# Reshaping a minibinder for a Corynebacterium DUF3239 domain-containing protein

Target sequence: MGKTQQLYDSHPLAPAVITENTGTTVTLTALVNTNVDPALPPRWGVTSLVVKPIPNTGDKIGTRVPVTAVGAQRSTHDKNHWQTITPMPIAWATPDEDVIATARKSVPQEQWHVLDKARKKDAVIQDSKNSLVLI

Starting binder: SLYYYYKNEAKRIAKVFAKFHKAEAKEYKKKTGKKLGYYADAYYNKDDDEFVIVVDINGQDFEIGLPVNQ

A model of the two together, with the target as the first chain:
């Protein structure tokens, strides 16, 4: 078990998909666990980023993109939940296609399904650009 | 103030990204014999209310905007 796995323990792997493509940017929509305590049953949220095309990654709508979920903010009144989570594609850390593919396969299939259902609603995609959207 | 809070969060996120990159670059060198060039930093752009992360992978520079709230 390498040091990368220890980092995933602190910043869990999560599923993301490309949900929009403008030709110069893509929208990356991720399913993330908003519970600070990872031992609790997951409390799912959706967050989206508009970014430049991700290196070594296809840009088609529906492309599955493994990310790490980095909790970036907490409320002084809600210490049990992340207020924001930054989904960081694995491809931003490495060009190694084997690492990226392994990360994609390591995300449980049920999480991809939950994300696929949530992203059918355009309002979820648009609202999640500005805040975590609980589902 | 909220500005300094977000500035500190940008630095924290950049440090997390740098740790991932450093670990992956070390494993990549073991695996391939090749050294990955890496650099990551972040700053808060208040005009667009976003973090801007600058990344260099194998001599290619990227700027990646990350919205921070709202």
């Amino acid at each position: 078990m390498g040091k990368t796995q220890q980092l995933y323990d602190s910043h869990p792997l999560a599923p993301a998909v490309i949900t929009e493509n403008t030709g110069t940017t893509v929208t990356l929509t991720a399913l993330v666990n908003t519970n600070v305590d990872p031992a609790l049953p997951p409390r799912w949220g959706v967050t989206s980023l508009v970014v430049k095309p991700i290196p070594n990654t296809g840009d088609k709508i529906g492309t599955r993109v493994p990310v790490t979920a980095v909790g970036a903010q907490r409320s002084t009144h809600d210490k049990n939940h992340w207020q924001t989570i930054t989904p960081m594609p694995i491809a931003w850390a490495t060009p190694d296609e084997d690492v990226i593919a392994t990360a994609r396969k390591s995300v449980p299939q049920e999480q991809w399904h939950v994300l696929d259902k949530a992203r059918k609603k355009d309002a979820v995609i648009q609202d999640s650009k500005n805040s975590l959207v609980l589902i | 103030s909220l500005y300094y809070y977000y500035k500190n969060e940008a630095k924290r996120i950049a440090k997390v990204f740098a740790k991932f990159h450093k670990a992956e670059a070390k494993e990549y060198k073991k695996k391939t014999g090749k050294k990955l060039g890496y650099y990551a930093d972040a700053y808060y752009n208040k005009d667009d209310d976003e973090f801007v992360i600058v990344v260099d992978i194998n001599g290619q520079d990227f700027e990646i905007g990350l919205p921070v709230n709202q």

All structures and changes in binding described here were computed, not measured.

## Along the binder's first helix

Round 1 swapped the binder's glutamate 9 to methionine and phenylalanine 17 to arginine. Glu9 grazed the target's Ala72, while Phe17 lay against its Met88 and Trp92. The modelled interface deteriorated sharply, leaving no reliable pose. Putting a charge against those greasy side chains was probably costly.

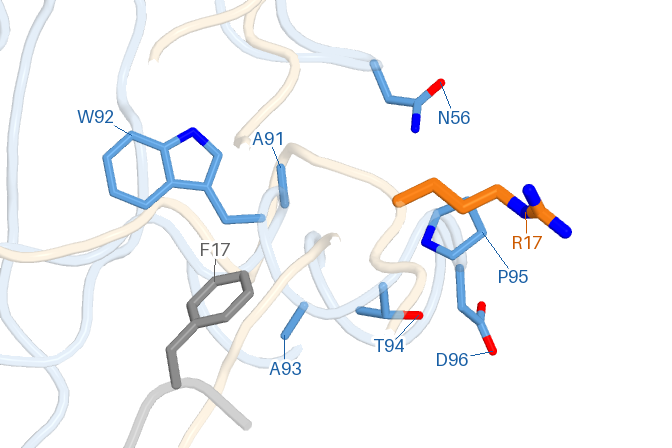
Phenylalanine 17 to arginine, overlaid on the earlier pose near the target's Trp92 and Ala93, with the old side chain gray, the new orange and target residues blue. Each close-up shows one of several predicted models, with close polar atoms joined by dashes; the text goes by what most predictions agree on, which may be fewer bonds.

Round 2 changed tyrosine 28 to asparagine and lysine 31 to arginine. Tyr28 rested on the target's Pro95 and Asp96, and Lys31 formed salt bridges with its Asp96 and Asp98. The variant came out behind in the prediction, its placement uncertain. Arginine kept the charge, so I suspect the loss of the ring over the proline.

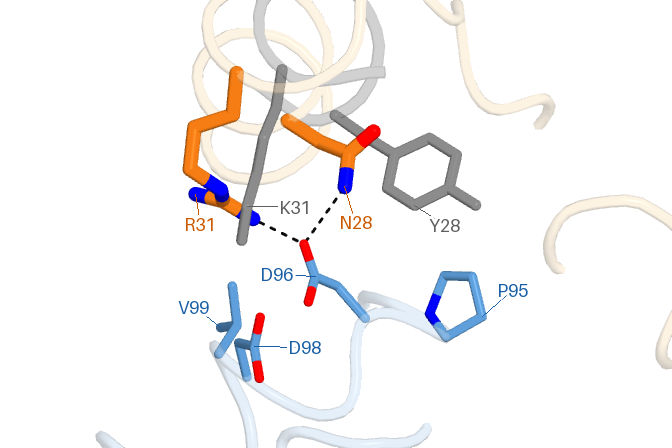
Tyrosine 28 to asparagine and lysine 31 to arginine, beside the target's Pro95, Asp96 and Asp98.

In round 3, tyrosine 6 went to glutamine, phenylalanine 20 to tyrosine and isoleucine 64 to threonine. On the target, Tyr6 brushed Gln73, Phe20 nestled among Leu7, Tyr8, His11 and Thr68, and Ile64 met Trp92. By the model, binding became far less likely, and no pose was convincing. New hydroxyls at two largely nonpolar contacts may have been responsible.

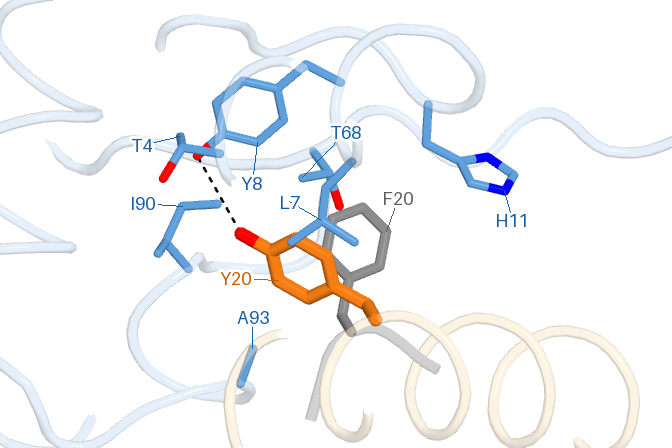
Phenylalanine 20 to tyrosine, among the target's Leu7, Tyr8, His11 and Thr68.

Round 4 combined glutamate 9 to isoleucine, lysine 19 to tryptophan and histidine 21 to tyrosine. Glu9 made little contact, Lys19 leaned on the target's Leu7, and His21 hydrogen-bonded to the backbone of its Ala93. This design fell far behind in the prediction and could not be placed reliably. The larger rings may have crowded the helix or broken that bond.

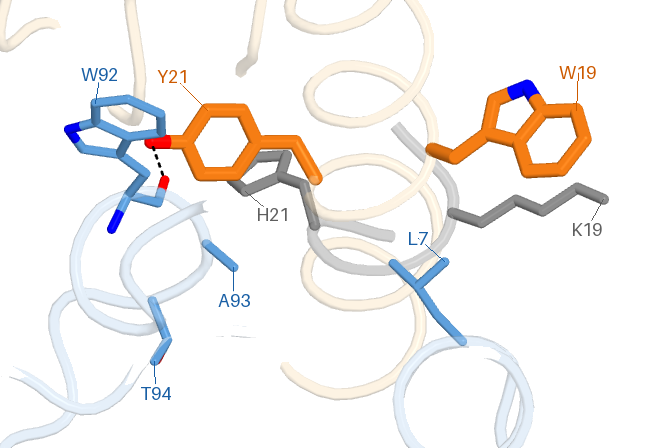
Lysine 19 to tryptophan and histidine 21 to tyrosine, near the target's Leu7 and Ala93.

Round 5 took valine 16, which touched the target's His11 and Val70, to lysine, and phenylalanine 17, on its Met88 and Trp92, to isoleucine. The modelled interface deteriorated badly, with no trustworthy pose. Either a buried charge or a missing ring could explain it.

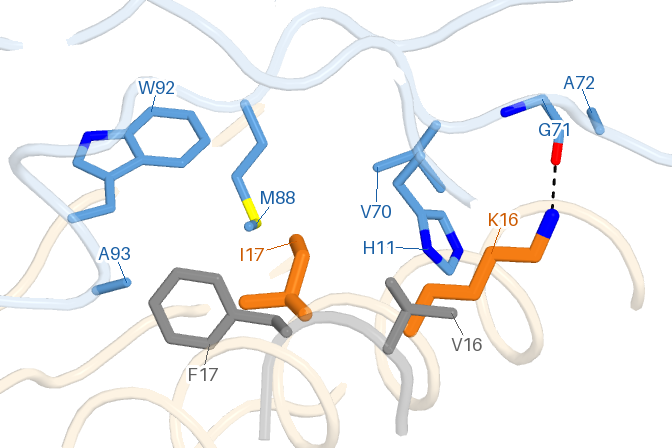
Valine 16 to lysine and phenylalanine 17 to isoleucine, facing the target's His11, Val70, Met88 and Trp92.

Round 6 swapped tyrosine 5 to serine and glutamate 9 to threonine, residues that respectively lay on the target's Gln73 and skimmed its Ala72. The model judged binding less likely and settled on no firm pose. Both replacements favor helices less, which may have mattered.

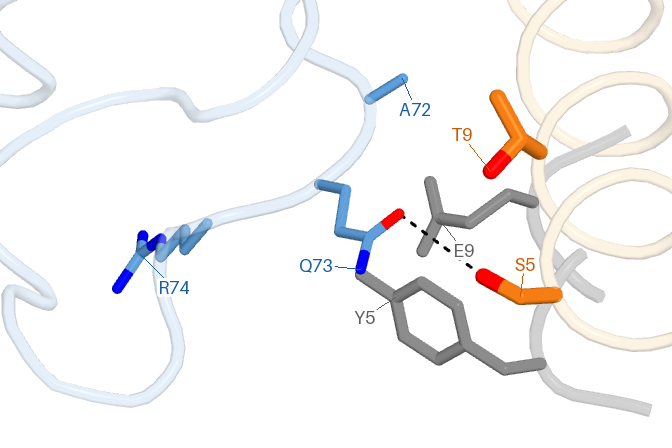
Tyrosine 5 to serine and glutamate 9 to threonine, by the target's Ala72, Gln73 and Arg74.

Round 7 changed phenylalanine 17 to isoleucine, phenylalanine 20 to threonine and phenylalanine 62 to tyrosine. The first two covered the target's Met88 and Leu7 patches, and Phe62 touched its Pro55. The prediction put the variant far behind, without a dependable pose. Shrinking both helix rings probably removed too much nonpolar surface.

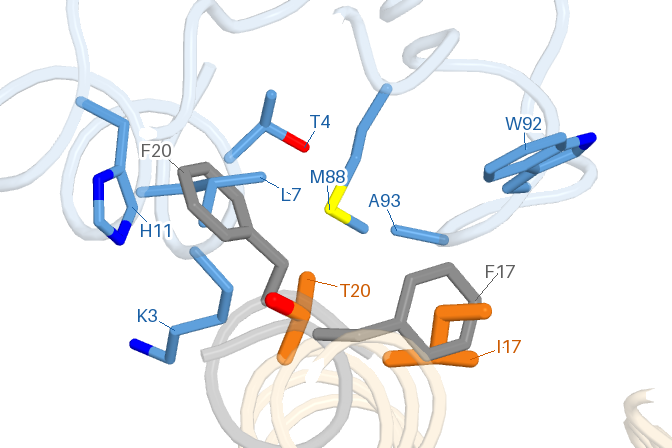
Phenylalanine 17 to isoleucine and phenylalanine 20 to threonine, opposite the target's Leu7, His11, Met88 and Trp92.

Round 8 brought glutamate 24 to aspartate, lysine 31 to aspartate and leucine 66 to tyrosine. On the target, Glu24 hydrogen-bonded to Thr4 and touched Thr94, Lys31 paired with Asp96 and Asp98, and Leu66 grazed Leu49 and Thr86. Binding was much less likely by the model, and the pose was unresolved. Asp31 would plausibly repel its former partners. The starting design remained the current lead.

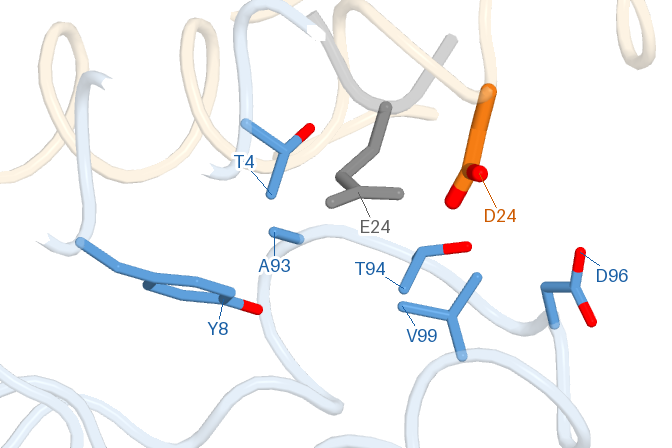
Glutamate 24 to aspartate, overlaid on the earlier pose near the target's Thr4 and Thr94.

## The middle of the helix

Round 9 swapped phenylalanine 20, set against the target's Leu7, Tyr8, His11 and Thr68, to isoleucine, and asparagine 69, a loop residue without a steady contact, to glycine. The modelled interface improved, making this the current lead. Ile20 kept those partners except His11, and Gly69 stayed clear of the target. The binder's Glu24 left the target's Thr4 and Thr94 to hydrogen-bond with its Tyr8, while the binder's Ala23 settled on that threonine at position 4. These shifts did not clearly explain the gain.

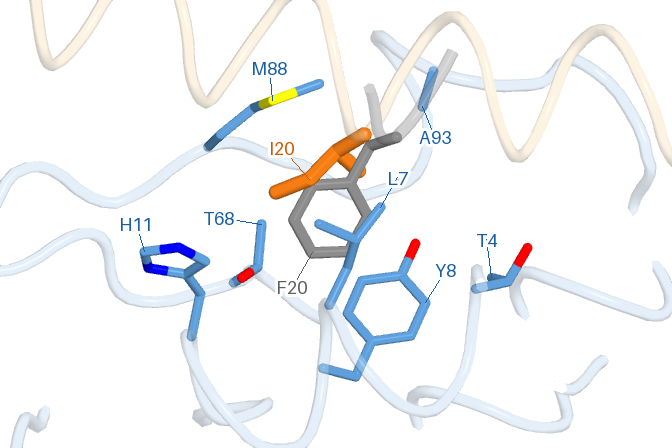
Phenylalanine 20 to isoleucine, among the target's Leu7, Tyr8, His11 and Thr68.

Round 10 changed isoleucine 20 to phenylalanine and histidine 21 to glutamine. Ile20 touched the target's Leu7, Tyr8 and Thr68, and His21 now only rested on its Ala93. The design came out far ahead in the prediction and became the current lead. Phe20 regained the target's His11, and Gln21 hydrogen-bonded to the backbone of its Trp92. The binder's Ile64 also reached the target's Met88. Fuller packing and a flexible amide may both have helped.

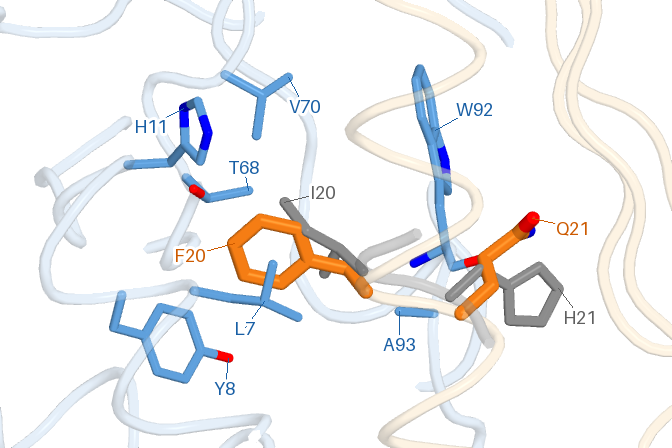
Isoleucine 20 to phenylalanine and histidine 21 to glutamine, with the target's His11, Trp92 and Ala93.

## The rim and the binder's strands

In round 11, glutamate 9, now on the target's Gln73, went to lysine, and isoleucine 53, just reaching its Met88, to valine. The model found binding far less likely. Lys9 met the target's Ala72 and hydrogen-bonded to its Thr84, but Val53 had no steady contact, and the binder's third strand lost its hold on the target's Lys52 and Met88. A positive charge near the target's Arg74, or looser packing of the binder's sheet, might have been the cause.

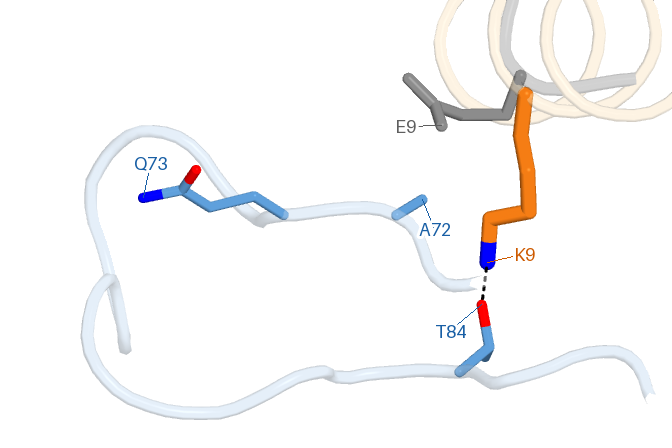
Glutamate 9 to lysine, near the target's Ala72, Gln73 and Thr84.

Round 12 swapped glutamate 24 to aspartate and leucine 36 to asparagine. Glu24 lay on the target's Ala93 and Thr94, and Leu36 on its Pro95. There was a large deterioration in the modelled interface. Asp24 hydrogen-bonded to the target's Thr94 and Asn36 still met the proline, but the pose shifted and the binder's Ile57 lost the target's Ala93. Polar asparagine was probably a poorer cover for proline.

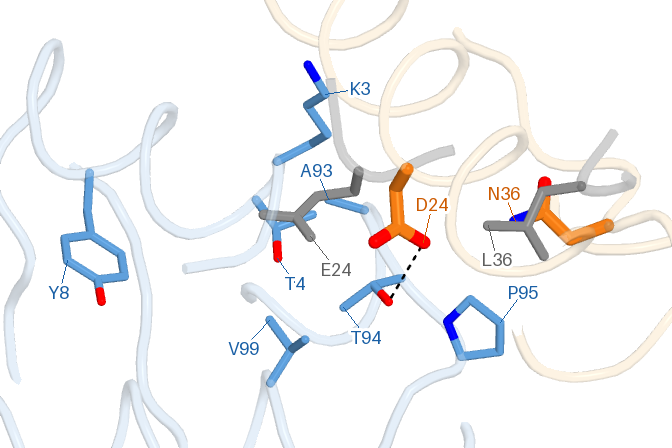
Glutamate 24 to aspartate and leucine 36 to asparagine, by the target's Thr94 and Pro95.

Round 13 changed phenylalanine 62 to tyrosine and isoleucine 64 to phenylalanine. On the target, both touched Trp92, with Phe62 also on Lys52 and Pro55, and Ile64 on Leu49 and Met88. The prediction was about level, and the current lead stayed. All those contacts survived, and Phe64 added the target's Thr86, suggesting spare room but little reward for filling it.

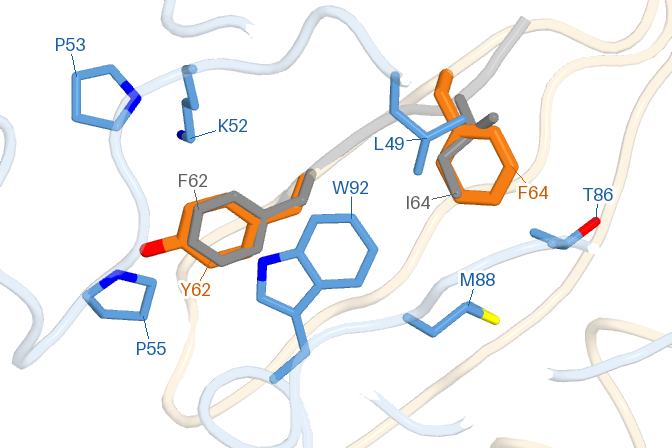
Phenylalanine 62 to tyrosine and isoleucine 64 to phenylalanine, against the target's Leu49, Pro55, Met88 and Trp92.

Round 14 combined tyrosine 5 to leucine, glutamate 24 to asparagine and glutamate 63 to tyrosine. On the target, Tyr5 brushed Gln73 and Arg74, Glu24 lay on Ala93 and Thr94, and Glu63 skimmed Val50 and Val51. The design was more likely to bind, by the model, and became the current lead. Leu5 and Tyr63 remained marginal, Asn24 kept the same partners, and the binder's Glu9 gained a salt bridge to the target's Arg74. That bridge, or less negative charge near the target's Asp96, could have contributed.

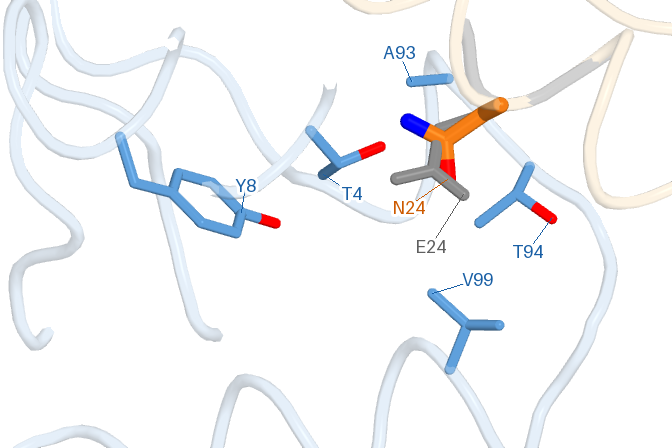
Glutamate 24 to asparagine, next to the target's Ala93 and Thr94.

## Around the target's Leu7 and Trp92

Round 15 swapped phenylalanine 20 to tyrosine and glutamine 21 to histidine. Phe20 filled its pocket by the target's Leu7, and Gln21 bonded to the backbone of its Trp92. The variant landed far behind in the prediction. His21 kept that bond, but Tyr20 lost the target's His11 and Thr68, and the binder's Phe17 also slipped off that threonine. The hydroxyl seemed to fit poorly, though histidine may have shared the blame.

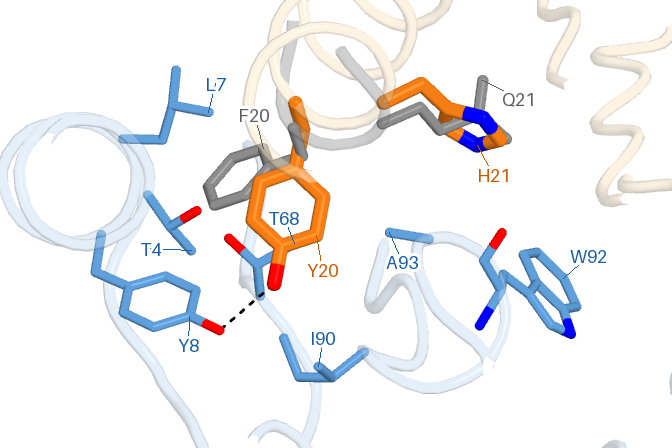
Phenylalanine 20 to tyrosine and glutamine 21 to histidine, near the target's Leu7, Tyr8, Thr68 and Trp92.

Round 16 took leucine 5, grazing the target's Arg74, to tyrosine, and isoleucine 57, on its Trp92 and Ala93, to tyrosine. The modelled interface deteriorated greatly. Tyr57 extended to the target's Thr94 and Pro95, and Tyr5 hydrogen-bonded to the backbone of its Arg74. However, the binder's Tyr6 and Glu9 both lost that arginine, and Glu9 lost a hydrogen bond to the target's Thr84. The new contacts may have displaced better ones.

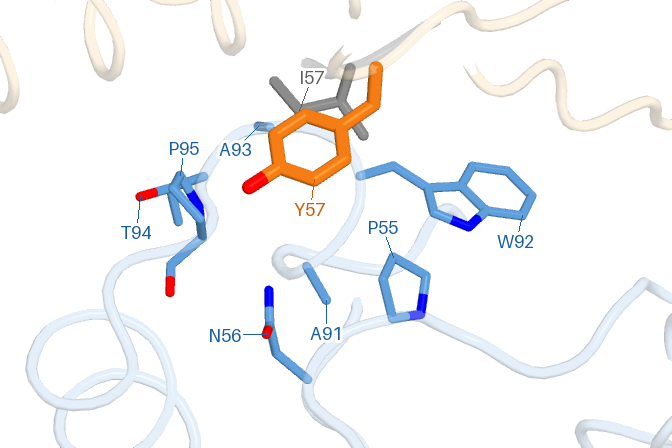
Isoleucine 57 to tyrosine, along the target's Trp92, Ala93, Thr94 and Pro95.

Round 17 changed phenylalanine 17 to tryptophan, tyrosine 28 to phenylalanine and isoleucine 57 to leucine. On the target, Phe17 spanned Thr68, Met88, Trp92 and Ala93, Tyr28 covered Pro95 and Asp96, and Ile57 met Trp92 and Ala93. The model rated binding less likely. Phe28 and Leu57 kept the old contacts, the leucine adding the target's Thr94, whereas Trp17 lost its Thr68 and Ala93. The larger ring perhaps could not seat as well.

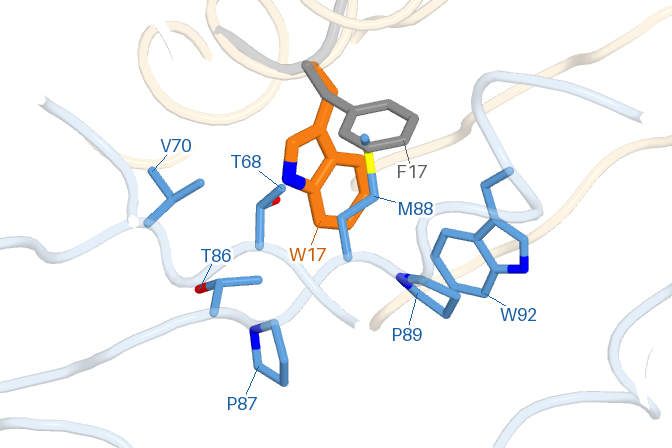
Phenylalanine 17 to tryptophan, by the target's Thr68, Met88 and Trp92.

Round 18 swapped leucine 5 to isoleucine, phenylalanine 20 to lysine and glutamate 27 to alanine. Leu5 and Glu27 only brushed the target's Arg74 and Thr4, respectively, while Phe20 sat in its pocket. The prediction left this variant far behind. Ile5 and Ala27 made no steady contact, and Lys20 retained only the target's Thr68. A charge in place of the ring was the likeliest cause.

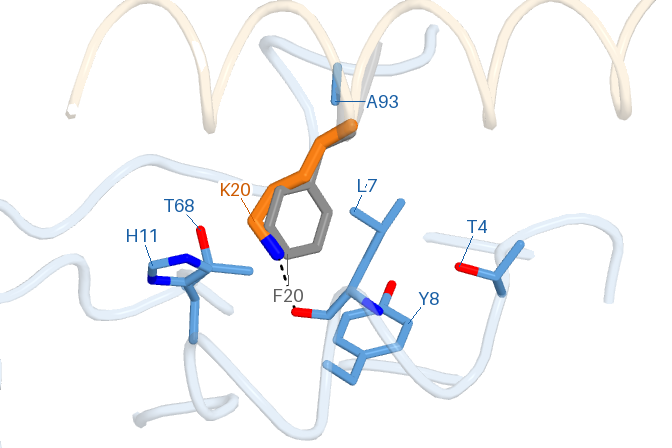
Phenylalanine 20 to lysine, facing the target's Leu7, Tyr8, His11 and Thr68.

## The whole interface

The round 14 design was the best overall, far ahead of the start in the prediction and with a confidently modelled interface. It carried Leu5, Gln21, Asn24, Tyr63 and Gly69.

Final binder: SLYYLYKNEAKRIAKVFAKFQKANAKEYKKKTGKKLGYYADAYYNKDDDEFVIVVDINGQDFYIGLPVGQ

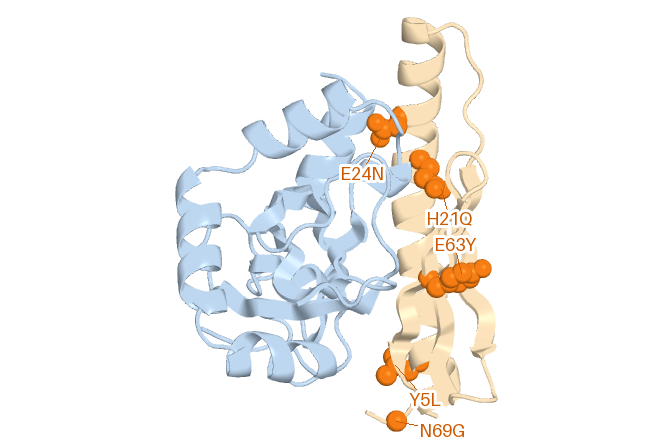
The final complex, with the target pale blue, the binder pale orange and side chains that differ from the start as orange spheres.

Since swaps always came in groups, preferences at single positions are inferences. The predictions favor a nonpolar binder helix face, with Ile13 and Val16 over the target's Val70, Phe17 on its Met88 and Trp92, and Phe20 among its Leu7, Tyr8, His11 and Thr68. Isoleucine was tolerated at 20. From the binder's strands, they favor hydrophobic residues at 57, 62 and 64 around the target's Trp92, with room for aromatics at 62 and 64.

Around this core, the predictions favor neutral amides at binder positions 21 and 24, and Tyr28 and Leu36 over the target's Pro95. Charges appear best matched at the edges, with the binder's Glu9 facing the target's Arg74 and the binder's Lys31 facing its Asp96 and Asp98. The predictions argue against reversing those charges, placing charges at binder positions 16, 17 or 20, or using tryptophan at 17, tyrosine at 20 or 57, or aspartate at 24.